Client: A phenylalanine on a loop, close to a tyrosine, marks the site on my target, a VapC family toxin from a type II toxin-antitoxin system of Pseudomonadota.

The target is: MIGLDTNVLVRLLTADDENQLEAATRMMTPFEGIAHSFYINDMVLVELVWVLRRLYGFAREDCLLAIQALLNSDAYAFEDRARLAVILNLCKEQEHDFADAMIVFKNTAASCEYTATFDKAMSGLLYVKVI

The starting nanobody is: EVQLQASGGGLVQAGGSLRLSCAASGSLLINNRMAWYRQSPGKERELVAKSLGKKTSVADSVKGRFTISNDAAKNTVDLQMNSLKPEDTAVYYCNAYVLSASGSSLLVERVWGQGTQVTVSS

Folding the sequences together gives this model.
Amino acid sequence: MIGLDTNVLVRLLTADDENQLEAATRMMTPFEGIAHSFYINDMVLVELVWVLRRLYGFAREDCLLAIQALLNSDAYAFEDRARLAVILNLCKEQEHDFADAMIVFKNTAASCEYTATFDKAMSGLLYVKVI
Amino acid sequence: EVQLQASGGGLVQAGGSLRLSCAASGSLLINNRMAWYRQSPGKERELVAKSLGKKTSVADSVKGRFTISNDAAKNTVDLQMNSLKPEDTAVYYCNAYVLSASGSSLLVERVWGQGTQVTVSS
Repeated sequence: MIGLDTNVLVRLLTADDENQLEAATRMMTPFEGIAHSFYINDMVLVELVWVLRRLYGFAREDCLLAIQALLNSDAYAFEDRARLAVILNLCKEQEHDFADAMIVFKNTAASCEYTATFDKAMSGLLYVKVI
Repeated sequence: EVQLQASGGGLVQAGGSLRLSCAASGSLLINNRMAWYRQSPGKERELVAKSLGKKTSVADSVKGRFTISNDAAKNTVDLQMNSLKPEDTAVYYCNAYVLSASGSSLLVERVWGQGTQVTVSS
């Protein structure tokens, strides 16, 4: 199982650098058909959405489609696939920020009583207290 | 299914101009990345220009002569070719990347349009 940095996913999704795309493809091709070959941690997922939005101008919905494409492939392993799927569906149905949802869900999974924040926009997520 | 249609090729005298257009007959879902490639007989297909959102680039061999632009409302990308030279003679292809329907580990797949011939006479 090989861990992926954010920039590898960016090359695959944007194809903005032909040499790096070819290098990523060449690295990944031997693992075709092998489940859970590429590990993506939650920090990479949050960074990916940020990079796609801020540097590549992706709409929010296109970032969610990119995360869905990762979930749809058996080749990828995650910290918690079930939690990620719940977060993604929540973000599709409501206008929560992906990073905010990731923060709150991971804090809840760590048995935090609530997530404290100054951001009033986060108050729509469960177990959040605006301070 | 996304299909791409390239048009605008033809015969032109050296120093002349042409505008190629590539239209998608479906939704480009993820990033609007579109590009133009060209292929001369006996050579490999080479990148000429690409567009990704507001960012554009052209190959060094055509810098200052070719410009790529997109129109998201029409789902098109155009290649404006000025100061054409005989060495620009080639079949020009457009492509796009779309999310793979098969759940591929590569996430996207490349879709190619049919080529359009550009011939530059001296």

Consultant: That is target Phe58, which meets binder Ile30 and Asn31 in CDR1. CDR2 lies against target Tyr56, while CDR3 reaches hydrophobic helix residues. Numbering is sequential along each chain, not an antibody scheme. However plausible, the structures and binding effects here are computed, not measured. Each variant is compared with the reference, the best design so far.

Client: What happens with binder Leu29 to Ile, Ile30 to Met, Asn32 to Leu and Leu52 to Ile together?

Consultant: The variant ranks higher and becomes the reference. Binder Leu32 gains target Leu13, Ile29 settles against target Leu65, and Met30 trades target Ala66 for Asp62. Binder Ile52 keeps target Thr14 and Tyr56 and adds Asp16 and Phe58. Fuller packing probably helps, but no single replacement can take the credit.

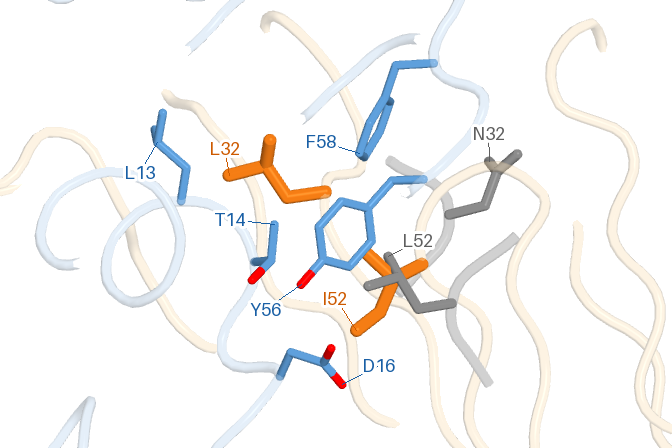
Leu52 to Ile and Asn32 to Leu, with old side chains gray, new ones orange and target residues, including Leu13, Tyr56 and Phe58, blue. Only one of the repeated predictions is pictured each time, with dashes for its possible hydrogen bonds; only those that persist from model to model count as bonds in the text.

Client: And Arg33 to Met, Lys50 to Asp, Lys54 to Gln and Leu99 to Phe?

Consultant: This ranks far lower, with no reliable placement on the target. The reference's Arg33 and Lys50 form salt bridges with target Glu18 and Asp16. Removing one charge and reversing the other could spoil that match, though the replacements cannot be separated.

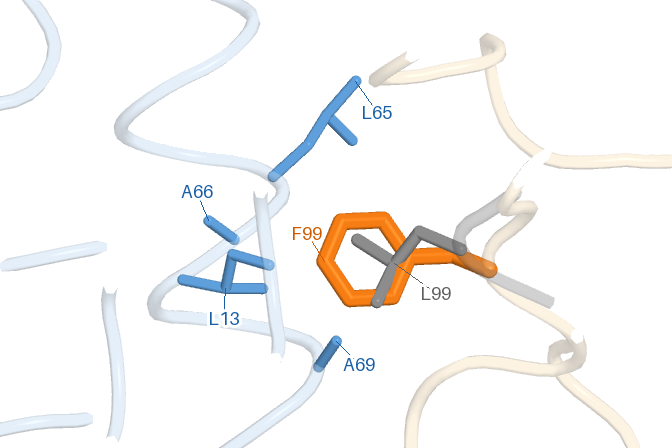
Leu99 to Phe near target Leu65 and Ala69.

Client: What about Leu99 to Ile alone?

Consultant: It ranks about level, so Leu stays. Either isomer rests on target Ala69, and binder Ile29 loses target Leu65 at no evident cost.

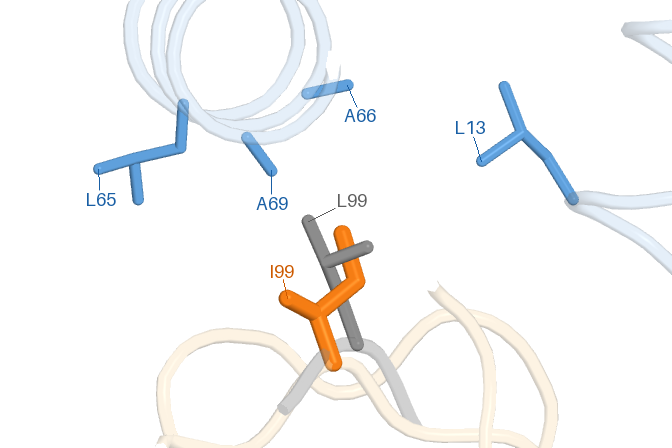
Leu99 to Ile near target Leu65 and Ala69.

Client: How does Ile52 to Lys fare?

Consultant: It is predicted to weaken binding greatly, and no dependable pose emerges. Binder Ile52 sits among target Thr14, Asp16, Tyr56 and Phe58. A long, charged chain probably fits that partly aromatic niche poorly, despite the nearby acid.

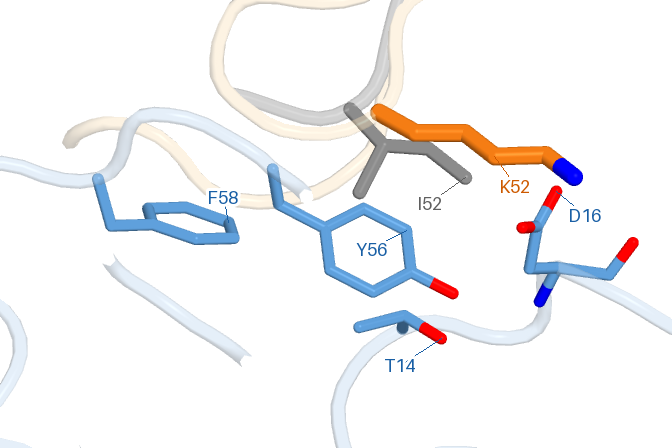
Ile52 to Lys, overlaid on the reference pose, with target Asp16, Tyr56 and Phe58.

Client: Suppose we combine Leu32 to Phe, Arg33 to Lys, Lys55 to Ile and Ser104 to Ala.

Consultant: That ranks far lower. Binder Phe32 adds target Phe58, but Lys33 lacks arginine's salt bridge to target Glu18, and binder positions 50 and 55 lose theirs to target Asp16. The lost charge pairing may outweigh the added packing.

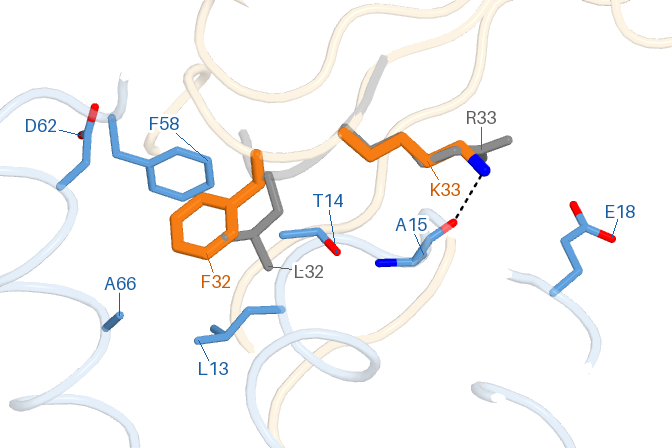
Arg33 to Lys and Leu32 to Phe with target Leu13, Glu18 and Phe58.

Client: What does Ser105 to Leu do?

Consultant: It is predicted to strengthen binding and is carried forward. Serine only grazes the surface, whereas leucine lies against target Met28, Glu32 and Phe38, and its backbone hydrogen-bonds to target Tyr76. Covering this largely nonpolar patch seems worth more than the hydrogen bond that binder Lys50 loses to target Asp16.

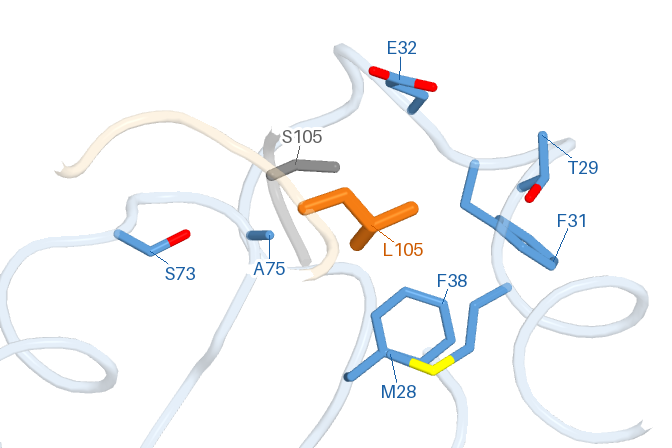
Ser105 to Leu with target Met28, Glu32 and Phe38.

Client: And Ile52 to Pro?

Consultant: The variant ranks far lower. Proline holds none of isoleucine's contacts, and binder Lys54 and Lys55 stop leaning on target Gly57 and Tyr56. Its ring probably leaves the niche unfilled and may distort CDR2.

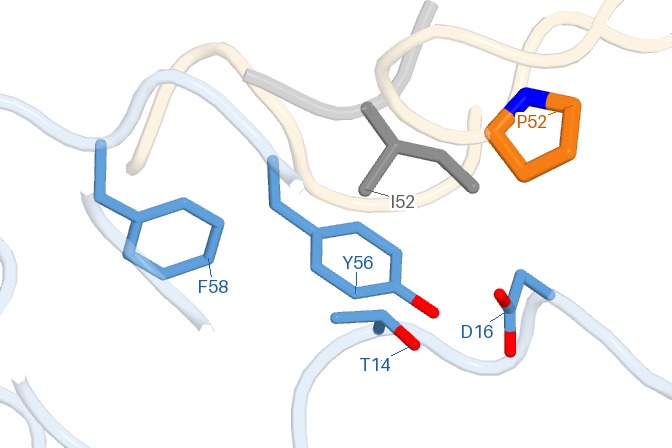
Ile52 to Pro with target Thr14, Tyr56 and Phe58.

Client: Next door, what about Gly53 to Ile?

Consultant: Predicted binding weakens sharply, and the complex cannot be modelled with confidence. Glycine just brushes target Tyr56 and Phe58. A branched side chain may lack room there, or the loop may need glycine's flexibility.

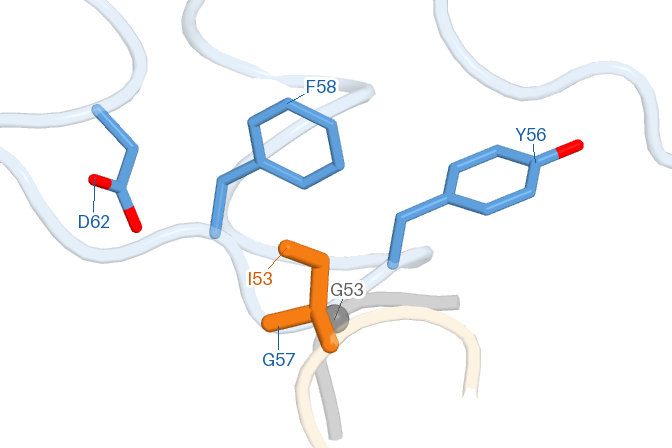
Gly53 to Ile near target Tyr56, Gly57 and Phe58.

Client: How about Met30 to Val?

Consultant: The ranking is essentially unchanged, and Met stays. Valine keeps target Asp62 and exchanges Phe58 for Leu65, so one hydrophobic contact apparently stands in for another.

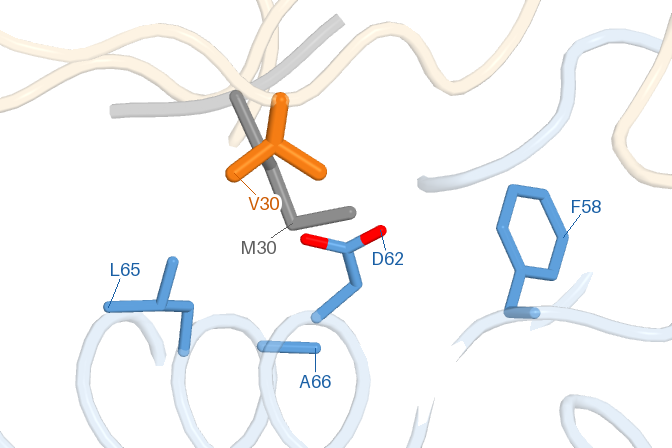
Met30 to Val with target Phe58, Asp62 and Leu65.

Client: What follows from Leu107 to Ser?

Consultant: It ranks far lower. Leucine nestles against target Ala69, Leu70 and Tyr76, where small, polar serine finds no lasting hold. Binder Leu105 also loses its backbone hydrogen bond. New contacts, including binder Tyr97 with target Glu18, apparently cannot replace this hydrophobic anchor.

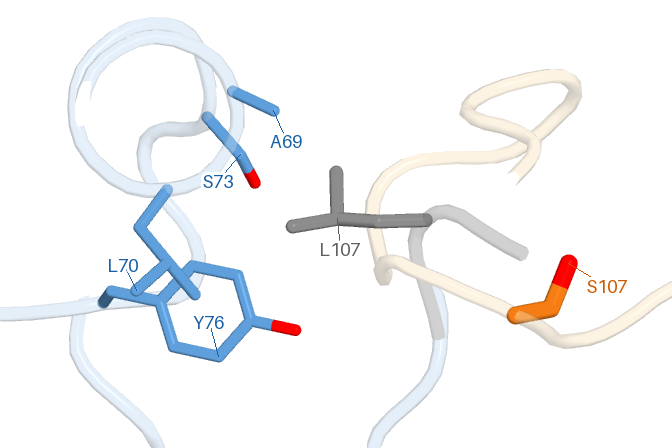
Leu107 to Ser with target Ala69, Leu70 and Tyr76.

Client: And Ile52 to Arg?

Consultant: This is predicted to weaken binding. Arginine retains target Thr14, Asp16 and Tyr56 but misses Phe58, and binder Lys54 loses its backbone bond to target Tyr56, although binder Asn31 gains a bond there. As with lysine, a long cation seems a poor substitute for a compact hydrophobe.

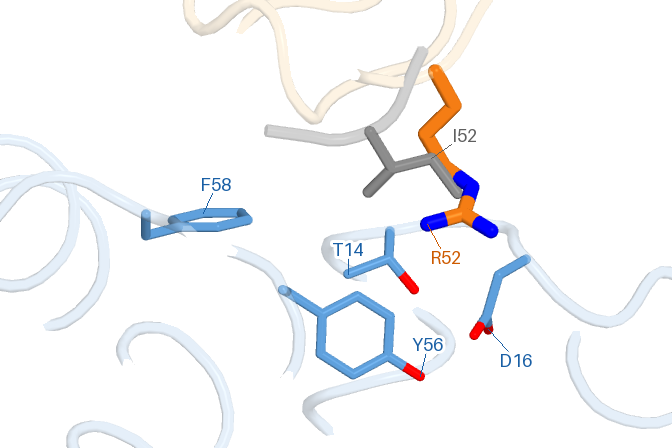
Ile52 to Arg with target Asp16, Tyr56 and Phe58.

Client: What about Gly53 to Tyr?

Consultant: It ranks lower. Tyrosine makes far more contact than glycine, touching target Gly57 and Phe58 and hydrogen-bonding to Asp62 and the Ala59 backbone. However, binder Lys54 loses its hold on target Tyr56 and Gly57. Together with the isoleucine result, this suggests that bulk here unseats the loop.

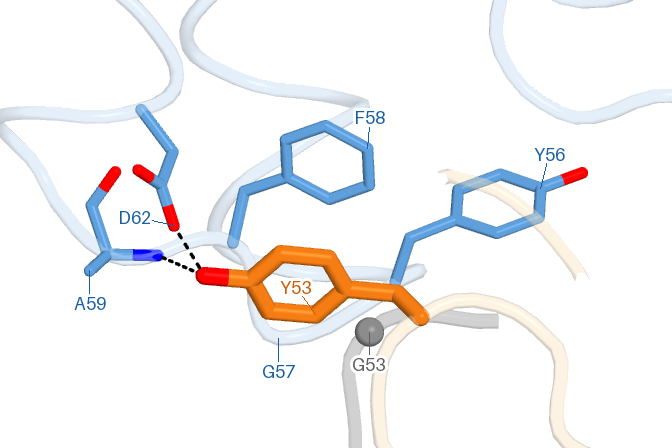
Gly53 to Tyr with target Phe58, Ala59 and Asp62.

Client: Take Ile29 to Val, Ile52 to Phe, Leu105 to Ile and Leu106 to Ile together.

Consultant: The combination ranks far lower. Binder Val29 and Ile106 lose steady contact, Phe52 keeps only target Tyr56 and Phe58, and Ile105 keeps only target Met28. All remain hydrophobic, so shape seems to matter, though the blame cannot be divided.

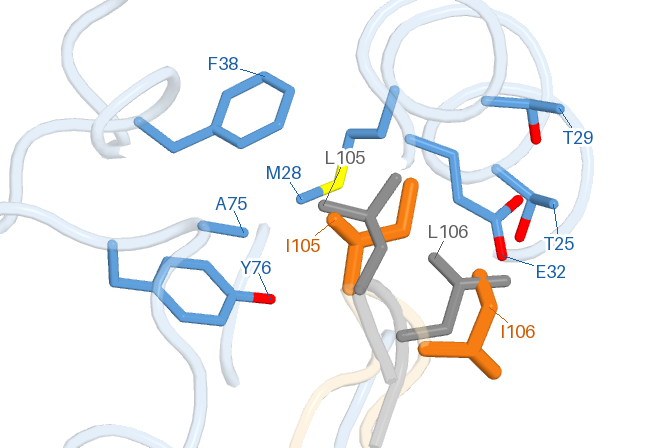
Leu105 to Ile and Leu106 to Ile with target Thr25, Met28 and Phe38.

Client: What of Leu32 to Arg, Arg33 to Ser, Ile52 to Leu and Ser104 to Phe?

Consultant: They are predicted to weaken binding greatly. Binder Arg32 pairs with target Asp62, and Phe104 spreads over target Glu32, Ile34 and their neighbors. But the salt bridge to target Glu18 disappears, binder Leu52 misses target Phe58, and the pose shifts, with binder Leu106 taking target Ala69 and Leu70 from Leu107. The new contacts may come at the expense of the overall fit.

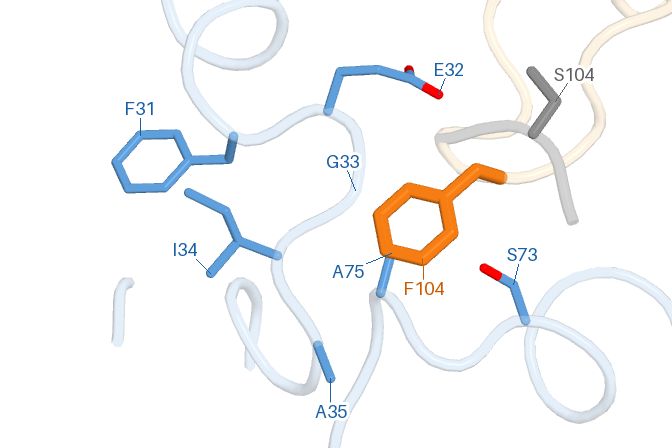
Ser104 to Phe with target Glu32, Ile34 and Ser73.

Client: And Leu107 to Phe?

Consultant: It ranks far lower. The binder shifts, phenylalanine holds none of leucine's contacts with target Ala69, Leu70 and Tyr76, and binder Leu105 loses its backbone bond. Since serine also fares badly, this spot seems to require both a nonpolar side chain and leucine's dimensions.

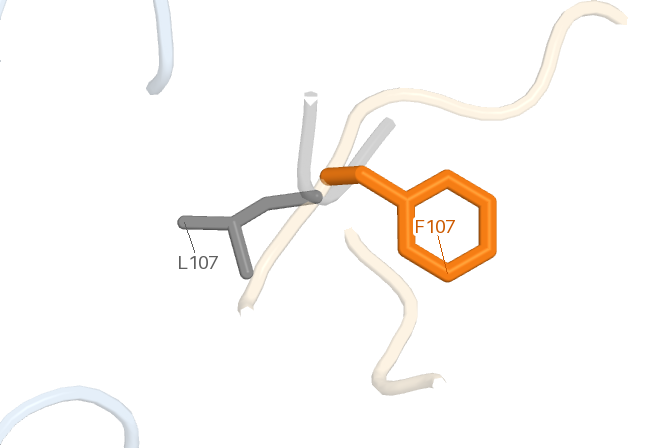
Leu107 to Phe, with the old binder overlaid on the new pose.

Client: How does Asn31 to Asp do?

Consultant: It ranks higher and joins the reference. Asparagine only skims target Phe58, while aspartate sits against Phe58 and Asp62 and hydrogen-bonds to the backbone of target Ala59. A carboxylate is a good acceptor for a backbone NH, which may outweigh repulsion from that nearby Asp62.

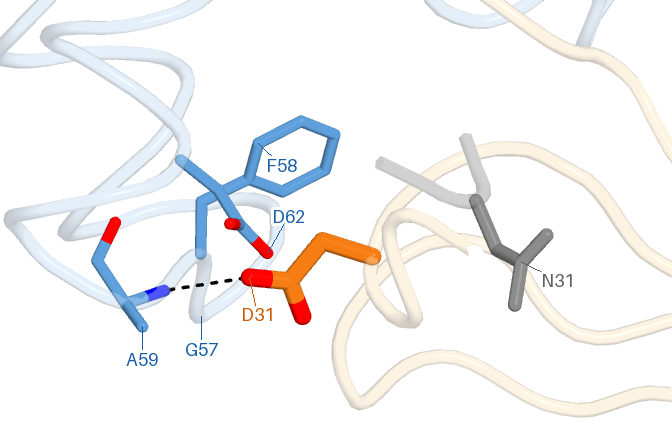
Asn31 to Asp near target Phe58, Ala59 and Asp62, with the old binder overlaid on the new pose.

Client: What about Ser104 to Asn?

Consultant: Predicted binding is about the same, so Ser stays. This position's backbone bond to target Ser73 fades to a light touch, while binder Leu107 picks up target Leu12, perhaps in compensation.

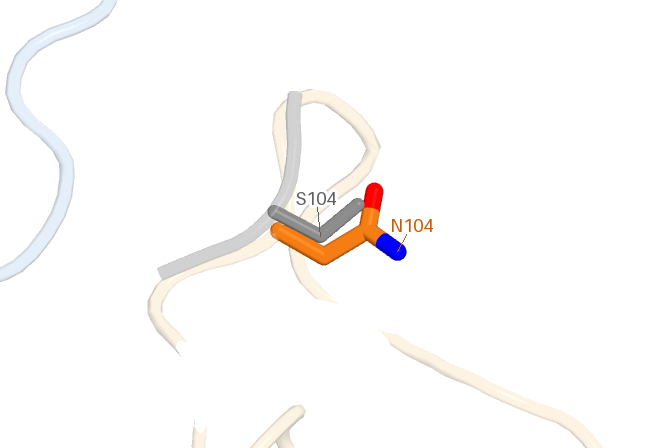
Ser104 to Asn in close-up.

Client: And Lys54 to Ala?

Consultant: It ranks on a par with the reference, which keeps Lys. Contact with target Gly57 goes, as does that between binder Ile52 and target Phe58, while hydrogen bonds appear to the backbones of target Leu55 and Asn72. Alanine preserves the backbone bond to target Tyr56, suggesting that the main chain matters more here than the charge.

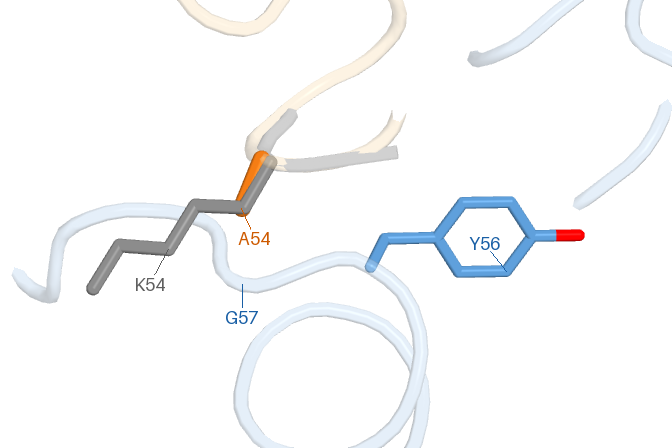
Lys54 to Ala with target Tyr56 and Gly57.

Client: Which design is best overall?

Consultant: The one carrying Leu29 to Ile, Ile30 to Met, Asn31 to Asp, Asn32 to Leu, Leu52 to Ile and Ser105 to Leu. It ranks far higher than the start, with a confidently predicted interface.

Its sequence is: EVQLQASGGGLVQAGGSLRLSCAASGSLIMDLRMAWYRQSPGKERELVAKSIGKKTSVADSVKGRFTISNDAAKNTVDLQMNSLKPEDTAVYYCNAYVLSASGSLLLVERVWGQGTQVTVSS

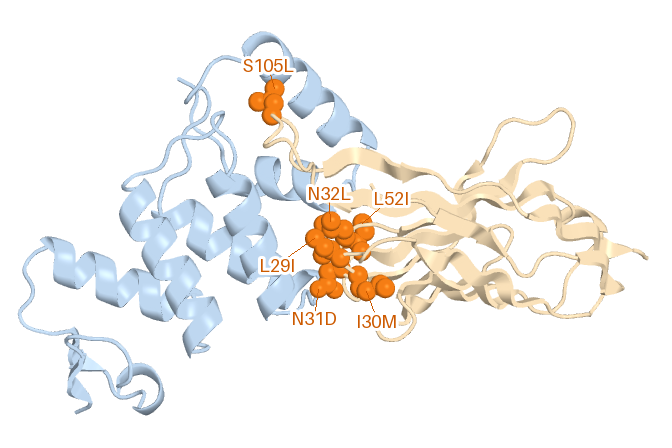
The whole final complex, with the target pale blue, the binder pale orange and side chains that differ from the start as orange spheres.

Client: So what does this target want from a binder?

Consultant: The predictions favor aliphatic side chains of fitting shape: binder Ile52 against target Tyr56 and Phe58, Leu105 over target Met28 and Phe38, and Leu107 against target Ala69, Leu70 and Tyr76. Around them, they favor binder Asp31 bonding to the target Ala59 backbone, glycine at 53, and backbone hydrogen bonds from 54 and 105. Binder Arg33 opposite target Glu18 looks worth keeping, though it only changes alongside other replacements.

Binder positions 30, 54, 99 and 104 tolerate the single replacements tried. The predictions disfavor positive charge or proline at 52, bulk at 53, a small polar or aromatic residue at 107, and combinations that strip the positive charges facing target Asp16 and Glu18.